Minibinder variants against Paenochrobactrum acyl dehydratase

The target is an acyl dehydratase from Paenochrobactrum.

Target sequence: MSIIDDMLNKEVILGSFTFTQENIIEFARQFDPQYFHVDPDAAKDSLFGNLCASGWHSASVWMKLNIKSLEREVGEMLAKGETPPVFGPSPGFTNLVWTRPVFAGDTLTYTRTVTSVRALESKPGWSMITMLCTARDEKNEEILRFENAAMIKLP

Starting binder sequence: SFKLDPDMEDYQAAAALHFFSAEGFSDEEIEELWDEYADPDVMSPDMRKALLLIHRKGFKGLTEEEIEEIKEVFRKFPEKHGI

Folding the sequences together gives this model.
């Protein structure tokens, strides 16, 4: 079975992350200091009704967990004597959607599902990998969804 | 360019969300990829400039001023999209 067959349309659970008031404010002060992300008292008067995480915060956690997951996966391949794939640049994400705010106390579970692998005619030996990326709350409701892509060289 | 690092800082994770690794690729090759495949609202001129700076210098090679400029590009994206 090819490495593509092992990846394609297979959901991978990347891990979970708990948003706290402290880590929400810490992130937002640096990257998204809108008042409802940094001031718990003022946030109660916002459209969101409470302090909530920046959408950037919840999206960036996906990348941290994805990198940790890839490190484990590559390590397992190397331990088996297998050659891991090489990642190249990405054209970025598309169709980024948050369905509700992420509040302090929320724990999100993140996933990756490879949806296609296509050889790049203009760059021999390289393919474009696309994936559906999600985060779900403890009720298994989708909070965040986007598509991501990267160049990949398969062994 | 940067390498996969599971302990990356928050701004590095935001940058990595836009591309994983560009080692061995020229700026021109990366721009051609963006021209062909990227959503121009995501891969705006300011974002491209920030990411190419990271590509040329790596995260460890950036000055504090450059890091702050990159953070400012990322700050404007959520404000524009209301998140």
């Amino acid at each position: 079975m090819s490495i593509i067959d092992d990846m394609l349309n297979k959901e991978v659970i990347l891990g979970s992350f708990t948003f706290t008031q402290e880590n929400i404010i810490e992130f937002a002060r640096q990257f998204d200091p809108q008042y409802f992300h940094v001031d718990p008292d003022a946030a109660k008067d916002s459209l969101f009704g409470n302090l909530c995480a920046s959408g950037w915060h919840s999206a960036s956690v996906w990348m941290k967990l994805n990198i940790k997951s890839l490190e484990r996966e590559v390590g397992e391949m190397l331990a088996k004597g297998e050659t891991p794939p090489v990642f190249g640049p990405s054209p970025g994400f598309t169709n980024l959607v948050w369905t509700r705010p992420v509040f302090a106390g929320d724990t999100l579970t993140y996933t990756r599902t490879v949806t296609s692998v296509r050889a790049l005619e203009s760059k021999p030996g390289w393919s474009m990998i696309t994936m559906l990326c999600t985060a779900r709350d403890e009720k298994n409701e989708e909070i965040l969804r986007f598509e991501n892509a990267a160049m990949i060289k398969l062994p | 360019s940067f390498k996969l690092d599971p302990d990356m800082e928050d701004y590095q994770a935001a940058a990595a969300l836009h591309f994983f690794s560009a080692e061995g690729f020229s700026d021109e090759e990366i721009e051609e990829l963006w021209d062909e495949y990227a959503d121009p609202d995501v891969m705006s001129p300011d974002m491209r400039k920030a990411l190419l700076l990271i590509h040329r210098k790596g995260f460890k090679g950036l000055t504090e001023e450059e890091i702050e400029e990159i953070k400012e590009v990322f700050r404007k994206f959520p404000e524009k999209h209301g998140i």

All structures and binding changes here are computed, and none is confirmed by measurement.

Once S21H is in the sequence, predicted affinity is essentially unchanged. Binder loop residue Ser21 shares a backbone hydrogen bond with target Gly88, whereas histidine makes no steady contact, suggesting that this bond is dispensable. The starting design remains the template, the best design so far and the basis for each new candidate.

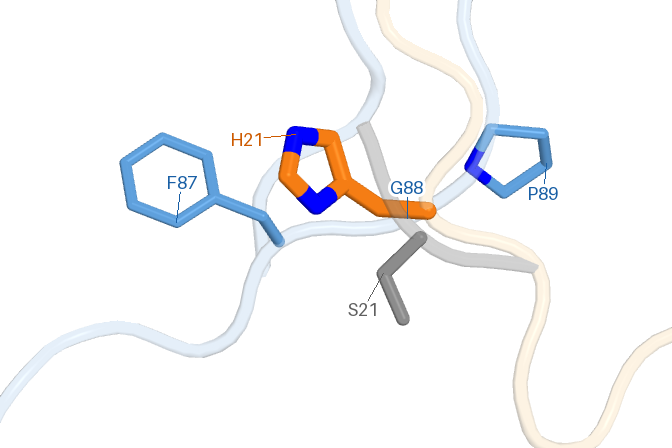
S21H near target Phe87, Gly88 and Pro89, with the old side chain gray, the new one orange and target residues blue. The close-ups each come from a single predicted structure, whose polar contacts are dashed; the text follows the consensus of the predictions, so the two can differ.

F25W has no appreciable predicted effect on binding. In this binder loop, either aromatic ring lies against target Pro89, Lys123, Trp126 and Met151, so the larger one finds no new partner. The template keeps Phe25.

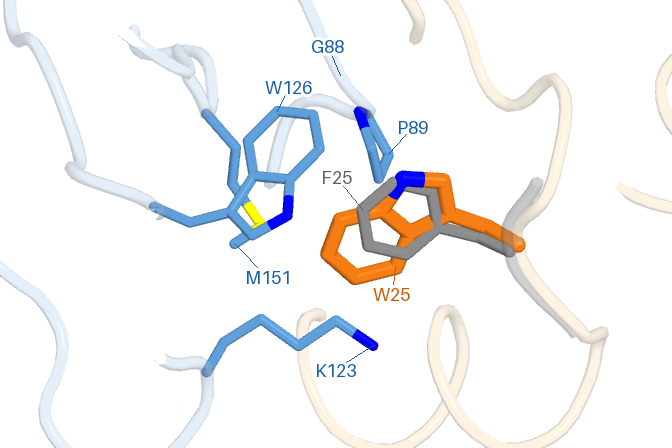
F25W among target Pro89, Lys123, Trp126 and Met151.

For W34I, the computed verdict is neutral for binding. Trp34, in the binder's second helix, rests on target Pro91 and hydrogen-bonds to the Ser90 backbone. Isoleucine does neither, though new contacts from binder Phe2 and Met8 may compensate. The swap is not kept.

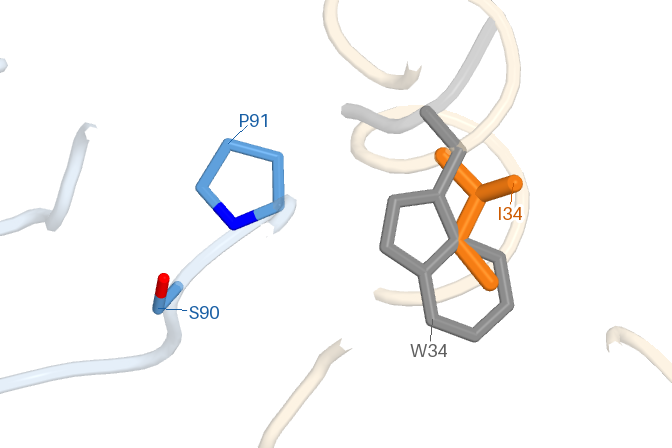
W34I beside target Ser90 and Pro91.

In the presence of M8Y/L33K, modelled binding appears greatly diminished. In the template, loop residue Met8 touches target Ile67, and second-helix Leu33 covers target Pro89, Ser90, Pro91 and Met151. The candidate cannot be placed reliably on the target, so its contacts are unknown. A charge on that largely nonpolar patch could be costly, but the swaps are not tested separately. Both are dropped.

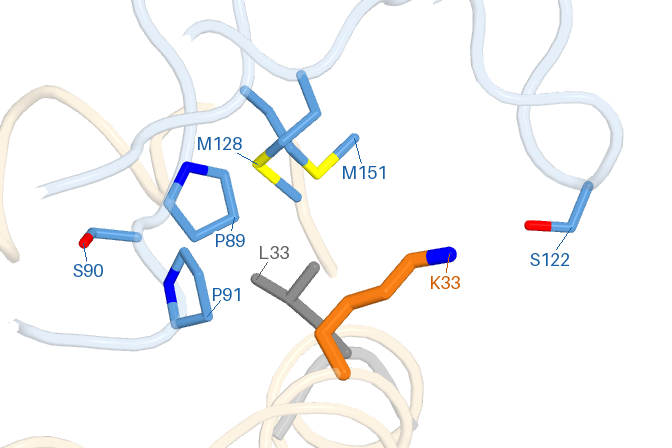
L33K, with the candidate laid onto the template's pose, near target Pro89, Ser90, Pro91 and Met151.

In the I30L candidate, predicted recognition of the target about equals that of the template. Both side chains reach target Pro89 from the binder's second helix and offer similar nonpolar bulk. Ile30 stays.

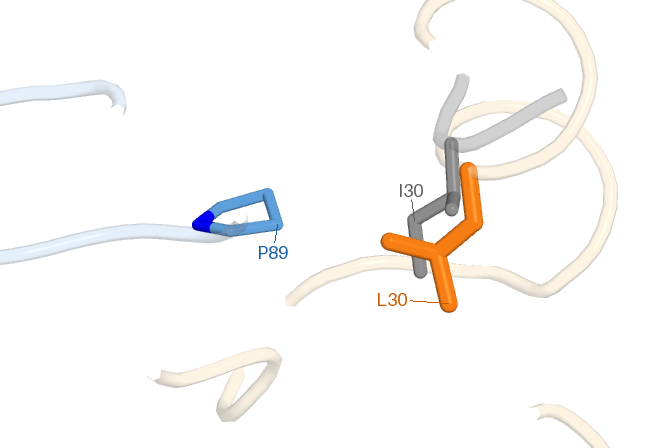
I30L next to target Pro89.

The F19L swap is predicted to help binding. Phe19, at the end of the binder's first helix, only grazes target Pro89 and Ser90. Leucine settles against Pro89 and forms a backbone hydrogen bond with Ser90, perhaps because a smaller side chain lets the main chains approach. This candidate becomes the template.

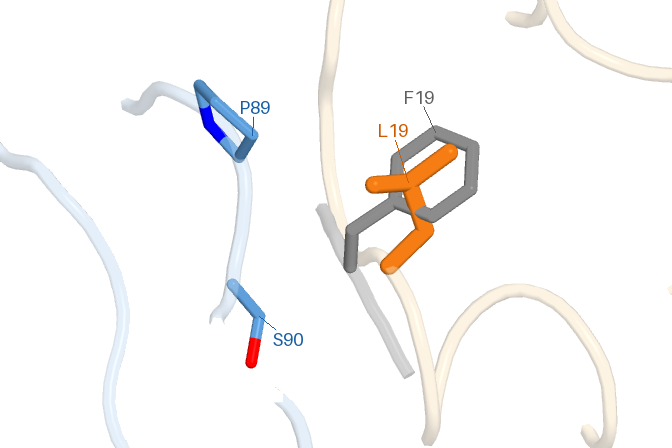
F19L beside target Pro89 and Ser90.

Once L33E/Y37F is in the sequence, affinity is expected to be far lower. On the binder's second helix, Glu33 retains target Pro89, Ser90 and Met151 but trades Pro91 for Met128. Phe37 keeps the tyrosine's contacts with target Pro91, Leu120 and Met128 and adds Arg118. Elsewhere, binder His18 loses its backbone bond to target Gly92. As with Lys33, the cost of shielding a charge from water is a plausible cause, though neither candidate isolates it. The template stands.

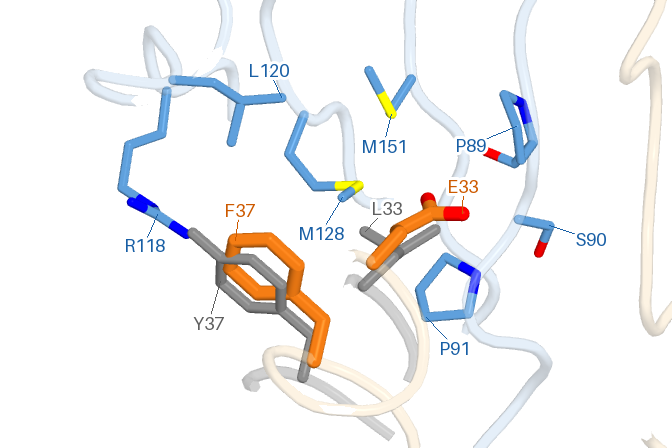
L33E/Y37F with target Pro89, Pro91, Arg118, Leu120, Met128 and Met151.

Y11M/H18L is computed to be favorable for binding. Both first-helix positions keep their partners: Met11 touches target Phe31, while Leu18 contacts target Trp56 and Phe93 and retains the backbone bond to Gly92. Binder Asp10 and Met47 also gain contact with target Phe31 and Trp56, respectively. Less polar side chains may suit this aromatic surface, but the credit belongs to the pair, and both enter the template.

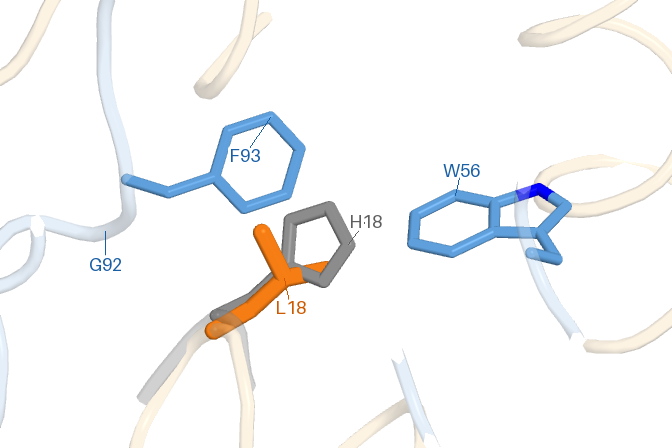
H18L against target Trp56, Gly92 and Phe93.

For Y37F/M47F, the predicted verdict is neutral. Without its hydroxyl, binder residue 37 still meets target Pro91, Leu120 and Met128, and third-helix Phe47 touches target Trp56 as methionine does. Neither swap is kept. Tolerance of Phe37 here points toward Glu33 as the likelier cause of the earlier large loss.

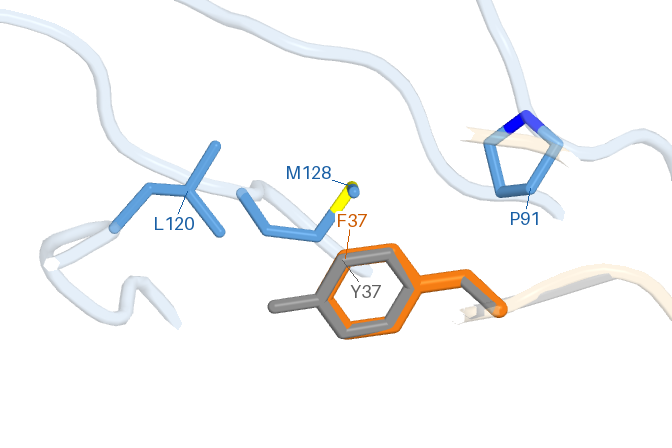
Y37F near target Pro91, Leu120 and Met128.

With D10E/A13Y present, modelled binding appears unaffected. In the binder's first helix, Glu10 stays on target Phe27 and Phe31 but lacks the aspartate's salt bridge to Lys64. Binder Ala13 touches target Ser60 and Lys64, whereas tyrosine reaches Lys64 and Ile67. Either the bridge matters little or the tyrosine offsets its loss. The template is unchanged.

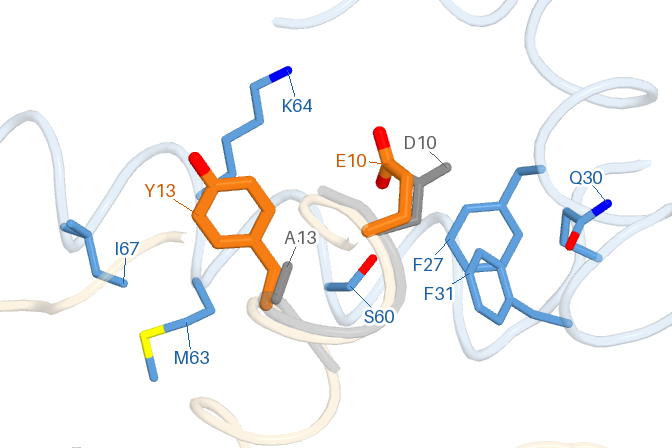
D10E/A13Y with target Phe27, Phe31, Ser60, Lys64 and Ile67.

In the S21G candidate, predicted recognition is poorer than in the template. Binder Ser21 now leans on target Phe87, which glycine hardly reaches. The backbone bonds from binder Leu18 and Leu19 to target Gly92 and Ser90 disappear, and binder Phe20 bonds to Ser90 instead. Glycine's flexibility may unsettle the end of the helix. Ser21 is retained.

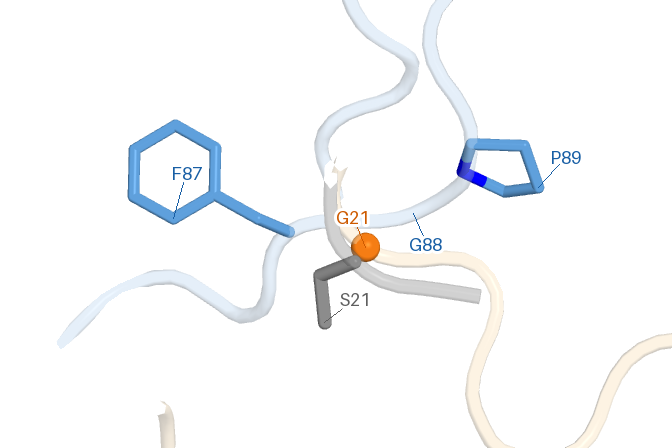
S21G beside target Phe87, Gly88 and Pro89.

The A14I swap is predicted to help binding. Ala14, in the binder's first helix, only brushes target Ser60, while isoleucine reaches target Phe27, Phe31 and Trp56. The larger branched side chain probably fills a space among these rings. Binder Leu17 also gains contact with target Trp56 as binder Met47 loses it. Ile14 joins the template.

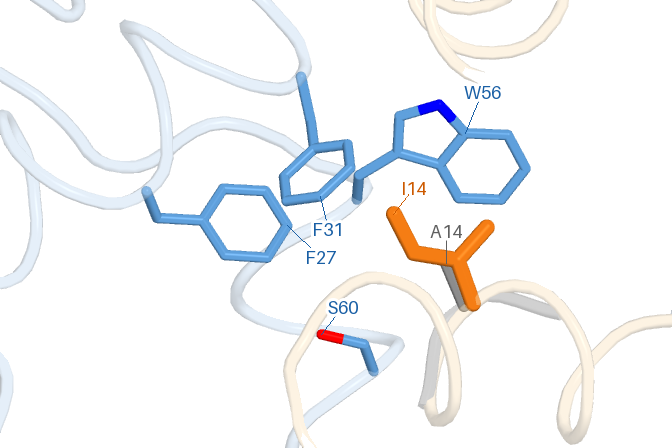
A14I among target Phe27, Phe31, Trp56 and Ser60.

Once D10N is in the sequence, computed affinity is about the same. Binder Asn10 keeps the contacts with target Phe27 and Phe31 and replaces the salt bridge to Lys64 with a hydrogen bond. A neutral polar group therefore seems sufficient. The template keeps Asp10.

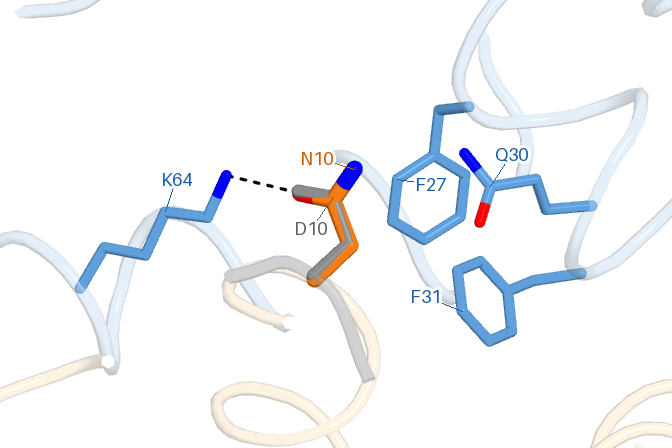
D10N near target Phe27, Phe31 and Lys64.

P6H/F74V has no clear predicted effect on binding. Binder loop residue Pro6 skims target Lys68 and Glu71, whereas histidine hydrogen-bonds to target Glu26. In the binder's fourth helix, Val74 preserves a backbone hydrogen bond to target Trp56 and adds packing against Phe31 and Trp56. Contacts lost by binder Leu4 and Ile83 may cancel these gains. Neither swap is carried forward.

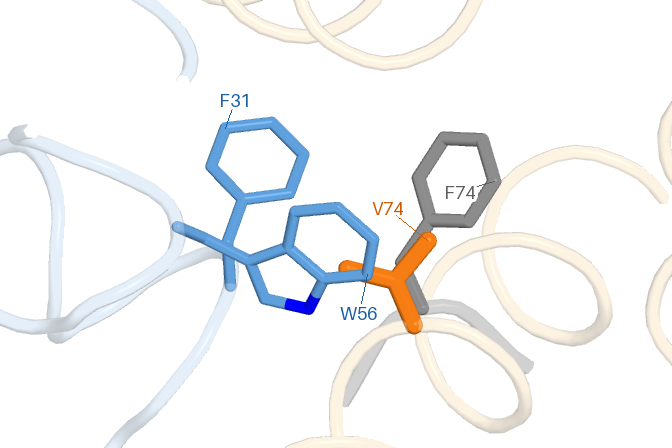
F74V beside target Phe31 and Trp56.

For L4V/S21F, the computed verdict is neutral for binding. Both sit in binder loops. Val4 touches target Ile67 as leucine does, and Phe21 extends beyond target Phe87 to Ile67 and Gly88. Meanwhile, binder Ile30 leaves target Pro89 and binder Trp34 loses its bond to target Ser90, possibly balancing the added packing. The template stands.

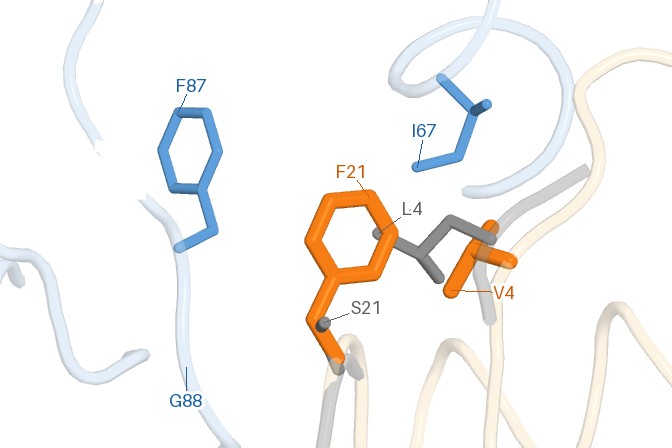
L4V/S21F with target Ile67, Phe87 and Gly88.

In the presence of D10L/S21A, modelled binding appears diminished. Binder Leu10 still meets target Phe27 and Phe31 but cannot form the salt bridge to Lys64. Binder Ala21 keeps target Phe87 and adds Gly88, while binder Ala13, Ile30 and Trp34 lose contacts. Since glutamate and asparagine are tolerated at position 10, lost polarity may be responsible, although Ala21 cannot be excluded. Both swaps are dropped.

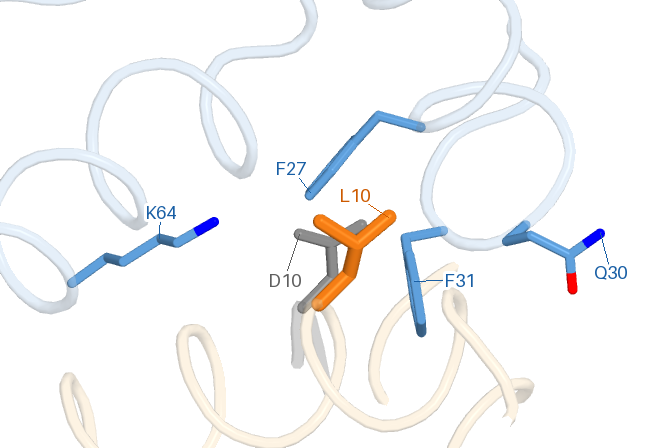
D10L near target Phe27, Phe31 and Lys64.

The best design overall carries Y11M/A14I/H18L/F19L. It is predicted to bind far better than the starting design, and its interface is modelled with confidence.

Final binder sequence: SFKLDPDMEDMQAIAALLLFSAEGFSDEEIEELWDEYADPDVMSPDMRKALLLIHRKGFKGLTEEEIEEIKEVFRKFPEKHGI

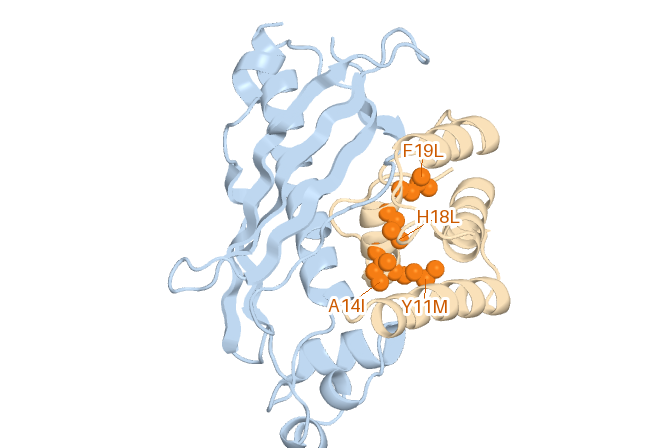
The final complex, with the target pale blue, the binder pale orange and side chains that differ from the start as orange spheres.

The predictions favor a binder whose first helix presents nonpolar side chains to the target's aromatic surface at Phe27, Phe31, Trp56 and Phe93. Isoleucine is preferred over alanine at binder position 14, and Met11 with Leu18 over tyrosine with histidine. Binder Leu17 and Phe20 pack extensively, and the fourth helix adds contacts around target Phe31 and Trp56, though these are largely untested. Leucine is favored over phenylalanine at position 19, where the helix end makes backbone bonds to target Ser90 and Gly92.

Around target Pro89 and Pro91, the models favor leucine at binder position 33 and accept either aromatic residue tried at 25 and 37. Position 10 appears best kept polar, though not necessarily charged, opposite target Lys64. The predictions argue against glycine at 21 and, less certainly because the swaps are paired, against a charge at 33 or leucine at 10. Extra bulk brings a predicted gain at position 14, but none in the candidates that enlarge positions 13, 21 or 25.